Researcher: The target is a cyclase from Phenylobacterium: MEHRIGVQAPIETVWDILYDLERWHEWNPLYPQAEGKLRIGGQLALTLALEGEKPQVIRPTVLEWVPNDQIHWRLKMMGGLISTTRFLELEKLEVASTIFSNGELIGGLLGPTAARRMGRKIYRGFEAMSQALKARAEAQWRAEGGTPTSAA

The starting minibinder is: SRRRRRLYARIARRARRVHERGGPRAAIVAALLEDDDDEDGDEELFSFIFSLMLQAAGNEELEEEAYERLVRRLEEKAAQ

This is the structural model for those sequences.
């Protein structure tokens, strides 16, 4: 399950916004609150806001993060009955053109059931987050004097 | 619906036995989610189960507490 979006900003601009969990509450409709540091093996506390669901705190374990590249975390439910790997990934296309890949691998015995029942709401959340990140990164790049490599 | 109450009563009894004797809590959750997965499914109960699983993910003590809450909610649904 994955949303991909083009961002007219340098990869470093996009990364700096993504990496700064303390400011996620300013722009991120999927995670209106986020606490913790990106420490491999450490836990974050994220408020997850899915359409039609009561917002709630989840505590994923950080798997990996690489500057200007990726953040991965994991949730294991009921010993792996549903196991998810969240991926937030950046790819440089040009100096001021970045691809953001925003998705989740859903596995375990009940992974297909969870994807079927919740997949639409989850995907809409990824899309909303992706579009909010794009808007903030592009606004910040322009405010810093940047010009789009491909206007429109 | 009466069909849903009977389903929840059946699963609640199995869930209570697993809670008291120990056993595969995952199998109870799996049975509940599979049996509740049709047009008449109780979306409120499904959301409750999914929320509990998300909240408890990554913490075994919270998983035990979440399972007890699930059993109580099933028993409550079966009584209505």
């Amino acid at each position: 399950m994955e949303h991909r979006i083009g961002v007219q900003a340098p990869i470093e601009t996009v990364w700096d916004i993504l990496y700064d969990l303390e400011r996620w509450h300013e722009w991120n409709p999927l995670y209106p609150q986020a606490e913790g540091k990106l420490r491999i093996g450490g836990q974050l506390a994220l408020t997850l806001a899915l359409e039609g669901e009561k917002p709630q705190v989840i505590r994923p374990t950080v798997l990996e993060w690489v500057p200007n590249d990726q953040i991965h975390w994991r949730l294991k439910m009921m010993g792996g009955l549903i196991s998810t790997t969240r991926f937030l990934e950046l790819e440089k296309l040009e100096v001021a053109s970045t691809i953001f890949s925003n998705g989740e691998l859903i596995g375990g015995l009940l992974g297909p059931t969870a994807a079927r029942r919740m997949g639409r709401k989850i995907y809409r959340g990824f899309e909303a987050m992706s579009q909010a990140l794009k808007a903030r990164a592009e606004a910040q790049w322009r405010a810093e004097g940047g010009t789009p490599t491909s206007a429109a | 619906s009466r069909r849903r109450r009977r389903l929840y009563a059946r699963i609640a009894r199995r869930a209570r036995r697993v809670h008291e004797r120990g056993g595969p809590r995952a199998a109870i959750v799996a049975a509940l989610l599979e049996d509740d997965d049709d047009e008449d499914g109780d979306e409120e109960l499904f959301s409750f189960i999914f929320s509990l699983m998300l909240q408890a993910a990554g913490n075994e003590e919270l998983e035990e507490e979440a399972y007890e809450r699930l059993v109580r909610r099933l028993e409550e649904k079966a009584a209505q």

Modeller: All structures and binding outcomes here come from predicted complexes and the scoring of their interfaces, not from measurement.

Researcher: The first step is Leu33→Ile/Asp37→Trp/Ser51→Lys/Met53→Leu, across binder helices 2 and 3. What happens?

Modeller: The variant is inferior to the start by the score. Neither has a reliable placement on the target, so contacts cannot explain the difference. The start remains the working design.

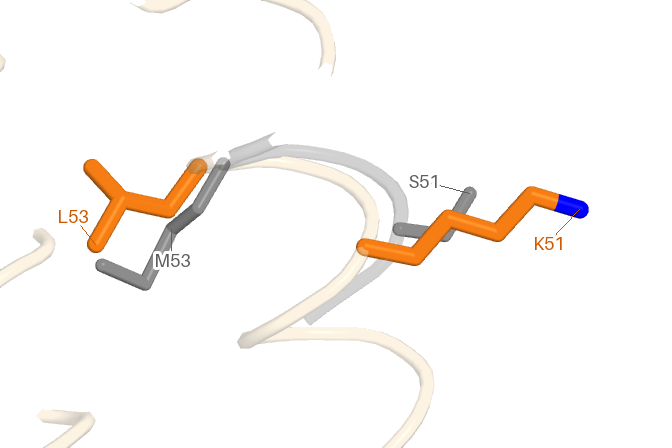
Met53→Leu and Ser51→Lys, with the old binder overlaid on the new pose, old side chains gray and new ones orange; target residues, otherwise blue, are too distant to appear. Only one of the repeated predictions is pictured each time, with dashes for its possible hydrogen bonds; only those that persist from model to model count as bonds in the text.

Researcher: What about Phe46→Ala, in helix 3?

Modeller: It is predicted to destabilize the complex and is dropped. The swap removes an aromatic ring, but with the docking uncertain before and after, no lost contact can be named.

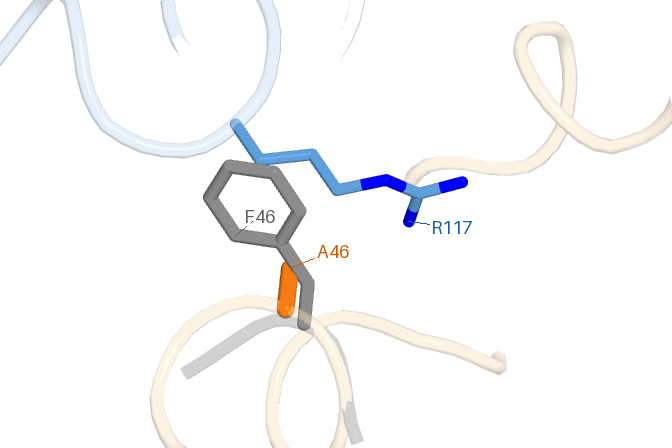
Phe46→Ala and target Arg117, with the old binder overlaid on the new pose.

Researcher: And Arg2→Gly/Ile11→Val/Leu32→Phe/Met53→Phe?

Modeller: This set is predicted to stabilize the complex and becomes the working design. The binder now has a credible pose, with Phe53 on helix 3 against target Met78. Gly2 and Val11 in helix 1 and Phe32 in helix 2 make no consistent target contact. An aromatic ring suits methionine, but the swaps arrive together, so none earns the credit alone.

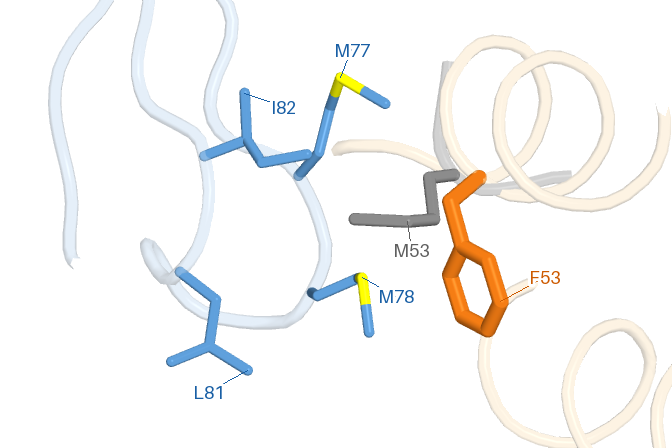
Met53→Phe with target Met77, Met78, Leu81 and Ile82.

Researcher: How does Ala30→Ser/Leu54→Phe/Ala57→Ser/Glu63→Gln fare?

Modeller: It is far inferior by the score and is discarded. In the working design, Ala30 lies against target Leu110, Leu54 against target Ile58 and Met77, and loop residue Ala57 against target Leu75 and Met77. Glu63, in helix 4, hydrogen-bonds to the backbone of target Met78. The variant has no dependable pose. Polar serines may suit these greasy contacts poorly, or the ring may crowd them.

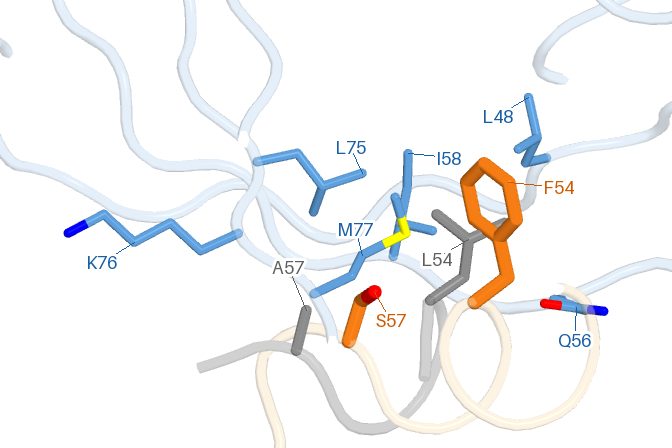
Leu54→Phe and Ala57→Ser with target Gln56, Ile58, Leu75 and Met77.

Researcher: What does Leu33→Ile do alone?

Modeller: It is superior by the score and is kept. Leu33, in helix 2, rests on target Leu110, while isoleucine reaches both Leu110 and Met78. Branching nearer the backbone may fit this hydrophobic patch better, although binder Phe46 loses contact with target Thr113.

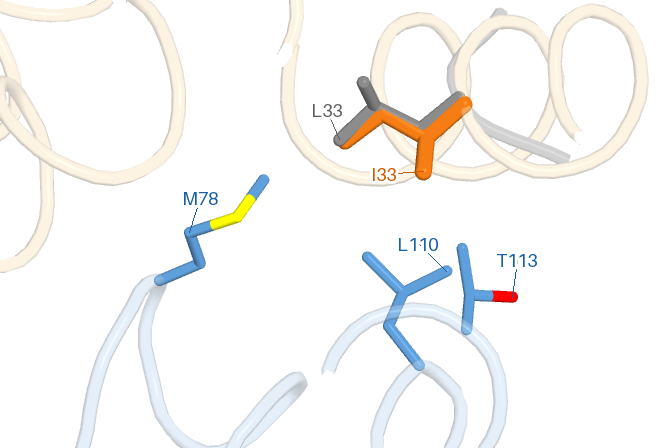
Leu33→Ile with target Met78, Leu110 and Thr113.

Researcher: What comes of Val71→Ile, in helix 4?

Modeller: The prediction is a more stable complex, so the swap carries forward. Neither side chain steadily touches the target, but the pose shifts. Binder Arg25 and Ile28 now meet target Met78, and Val29 meets target Leu81, while binder Ala30, Ile33 and Glu34 leave target Leu110. The effect seems indirect, perhaps through packing among the binder's own helices.

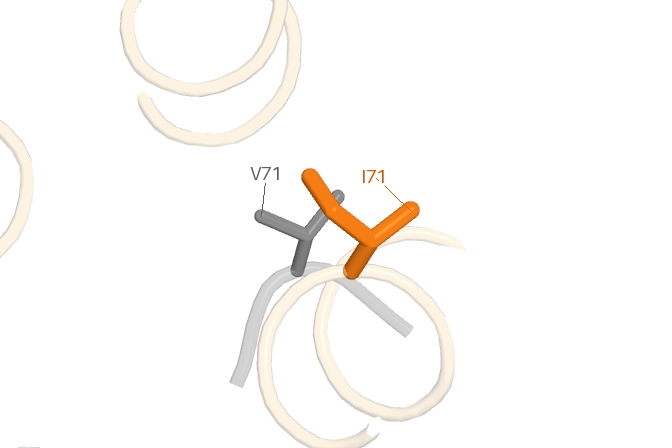
Val71→Ile, with the old binder overlaid on the new pose and no target residue near enough to draw.

Researcher: And Asn59→Arg, in the loop after helix 3?

Modeller: That is predicted to destabilize the complex greatly, so asparagine stays. It has no lasting target contact, yet with arginine the binder's placement becomes uncertain. The target's own Arg59 is nearby, making charge repulsion one possible cause.

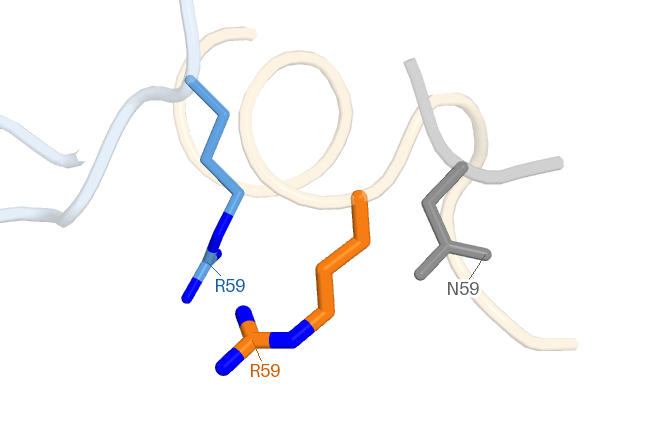
Binder Asn59→Arg with the target's Arg59.

Researcher: What about Asp35→Leu, in helix 2?

Modeller: By the score it is far inferior, and it is rejected. Asp35 forms a salt bridge with target Arg117. Leucine has no charge to offer, which may be why the variant no longer docks convincingly.

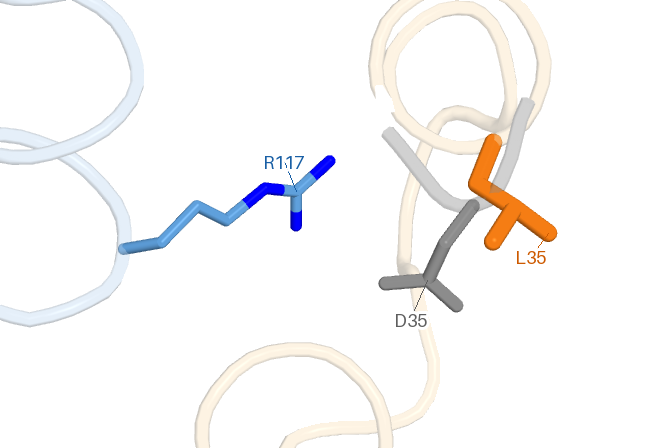
Asp35→Leu with target Arg117.

Researcher: How does Ser51→Lys do as a step of its own?

Modeller: A large destabilization is predicted, so the working design keeps serine. Ser51, in helix 3, makes a backbone hydrogen bond with target Gln56, whereas lysine only grazes target Lys54 and Gln56. A long, positive side chain beside another lysine may prevent the close approach that bond needs.

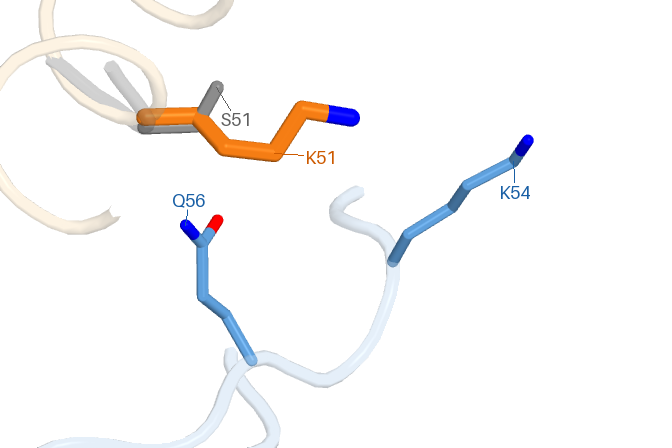
Ser51→Lys with target Lys54 and Gln56.

Researcher: And Ala56→Thr, at the end of helix 3?

Modeller: It comes out superior by the score and joins the working design. Both residues merely brush target Met78, and binder Phe50 loses its packing with target Ile82, so the contacts don't explain the gain.

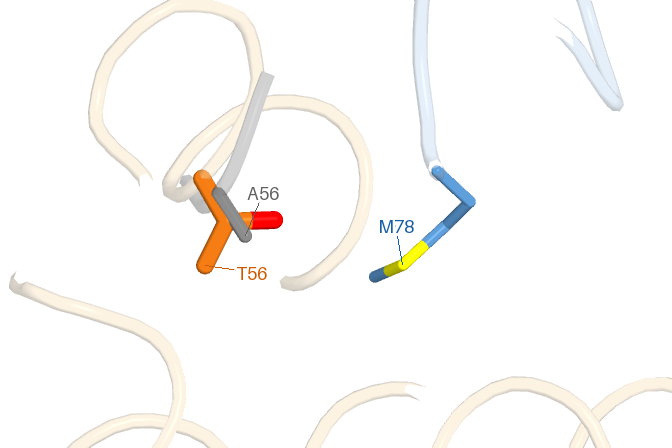
Ala56→Thr with target Met78.

Researcher: What happens with Arg25→Glu, in helix 2?

Modeller: The complex is predicted to be much less stable, and the swap is dropped. Arg25 leans on target Met78, while the glutamate variant has no well-defined pose. Arginine's long hydrocarbon stem may supply packing that glutamate cannot, though the charge reversal could also matter.

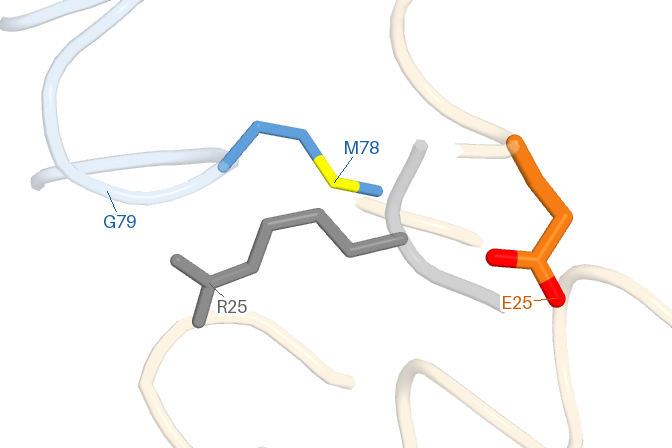
Arg25→Glu with target Met78 and Gly79, the variant overlaid on the earlier design's pose.

Researcher: And Val29→Leu, a turn further along?

Modeller: It is far inferior by the score, so valine stays. Valine touches target Met78 and Leu81, but leucine keeps only Leu81. Binder Phe32, Asp36 and Phe53 also lose their packing against target Ile82, Thr113 and Leu110, respectively. The longer side chain may wedge the surfaces apart.

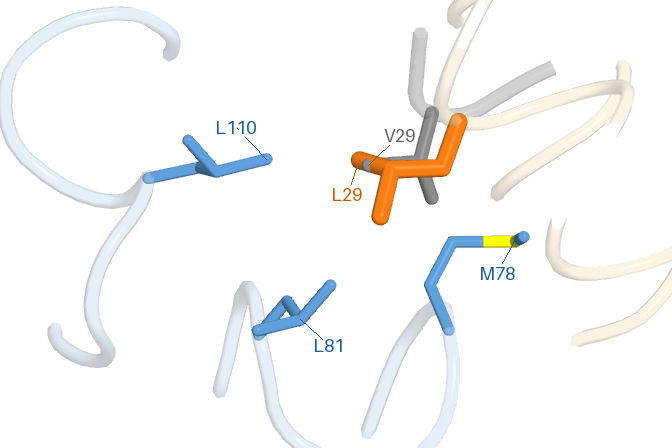
Val29→Leu with target Met78, Leu81 and Leu110.

Researcher: What does Glu43→Asp do, in helix 3?

Modeller: Predicted stability is essentially unchanged, and the working design retains glutamate. Glu43 only skims target Arg117, whereas aspartate forms a salt bridge with it, and binder Phe50 regains target Ile82. These added contacts bring no clear advantage.

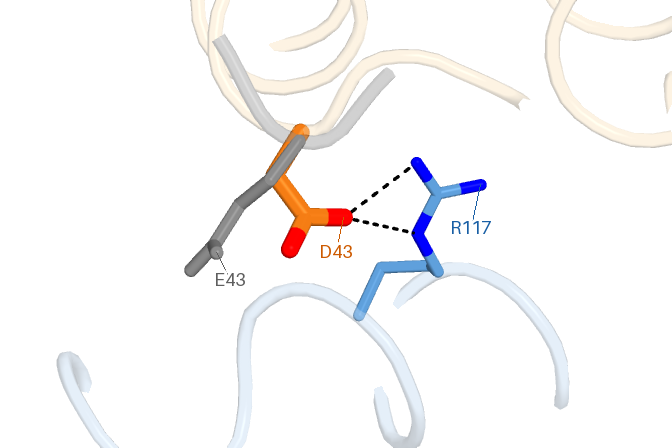
Glu43→Asp with target Arg117.

Researcher: How about Asp35→Glu?

Modeller: This swap is predicted to stabilize the complex and is adopted. Both acids form a salt bridge with target Arg117, so glutamate's extra methylene may allow a more comfortable geometry. Together with the leucine result, this suggests that the position needs negative charge and benefits from reach.

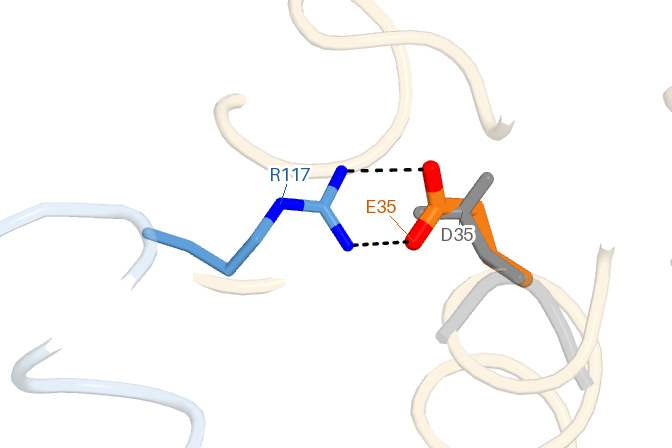
Asp35→Glu with target Arg117.

Researcher: What follows from Arg13→Ala/Arg14→Lys/Glu35→Asp/Thr56→Ala?

Modeller: The combination is far inferior by the score and is set aside. Beforehand, Arg13 and Arg14 in helix 1 have no regular target partner, Glu35 pairs with target Arg117, and Thr56 lightly touches target Met78. Afterward the pose is unreliable. Two favorable swaps are undone, but their share cannot be separated from that of the helix 1 changes.

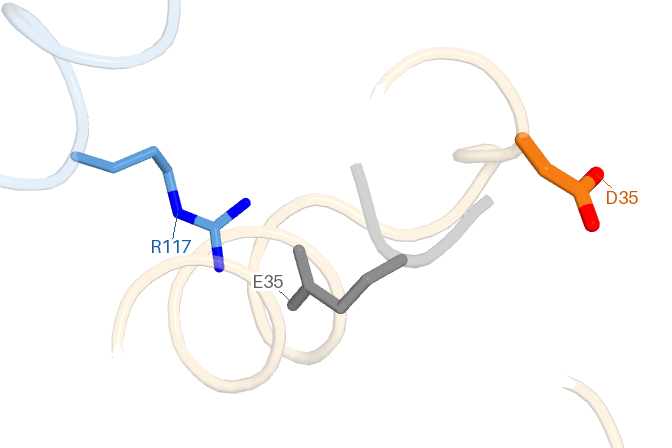
Glu35→Asp with target Arg117, the variant overlaid on the earlier design's pose.

Researcher: And Phe46→Met?

Modeller: It is predicted to destabilize the complex sharply and is not kept. The ring lies across target Thr113, Arg117 and Met118, while methionine holds only Arg117. Binder Glu35 loses its salt bridge, and Phe32 and Phe53 leave target Ile82 and Leu110, respectively. New contacts, from binder Ile33 to target Leu110 and from binder Ser47 to target Met118 and Lys121, do not compensate. The broad, rigid ring probably helps seat the surrounding interface.

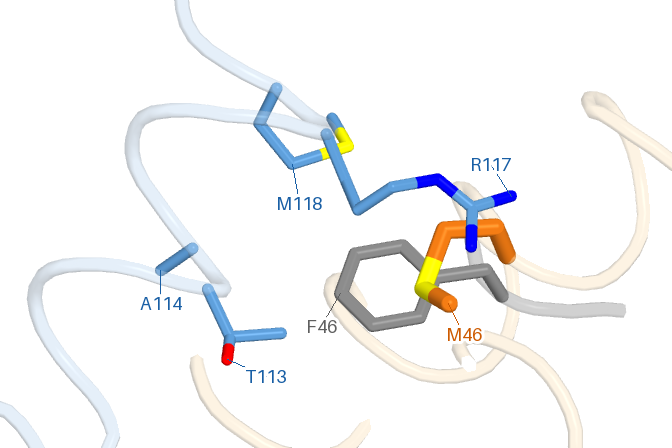
Phe46→Met with target Thr113, Ala114, Arg117 and Met118.

Researcher: Which design is best overall?

Modeller: The one carrying Arg2→Gly/Ile11→Val/Leu32→Phe/Leu33→Ile/Asp35→Glu/Met53→Phe/Ala56→Thr/Val71→Ile. It is far superior to the start by the score, and its interface is predicted with confidence.

Its sequence is: SGRRRRLYARVARRARRVHERGGPRAAIVAAFIEEDDDEDGDEELFSFIFSLFLQTAGNEELEEEAYERLIRRLEEKAAQ

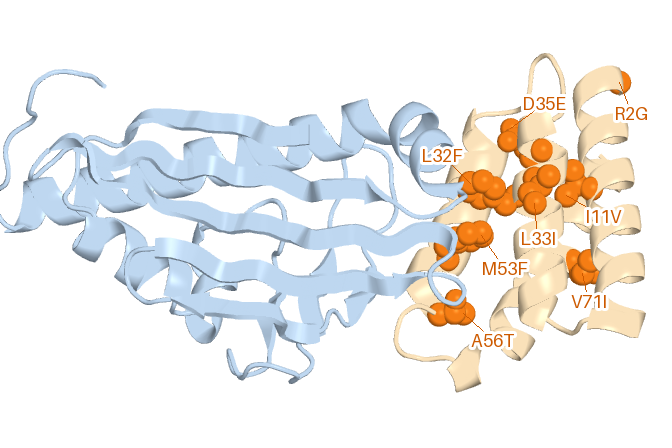
The whole final complex, with the target pale blue, the binder pale orange and side chains that differ from the start as orange spheres.

Researcher: So what does this target want from a binder?

Modeller: The predictions favor hydrophobic coverage of the region around target Met77 and Met78, supplied by binder helices 2 and 3. Binder Phe53 contacts both methionines as well as Ile82 and Leu110. Binder Phe32 covers target Ile82, Leu110 and Thr113, Phe50 covers target Met77, Ile82 and Met118, and Phe46 spans target Thr113, Arg117 and Met118. Around these rings, binder Arg25, Ile28 and a compact Val29 meet target Met78, while Leu54 and Ala57 lie on the target strands bearing Ile58, Leu75 and Met77.

They also favor acids facing the target's arginines. Binder Glu35, Asp36 and Glu43 all form salt bridges with target Arg117 in the final model, and Asp36 also pairs with target Arg116. Small polar residues complete the interface, with binder Ser47 hydrogen-bonding to target Glu53 and Ser51 making its backbone bond with target Gln56.

On the binder, the predictions argue against removing the ring at 46 or the charge at 35, enlarging Val29 to leucine, and placing glutamate at 25, lysine at 51 or arginine at 59.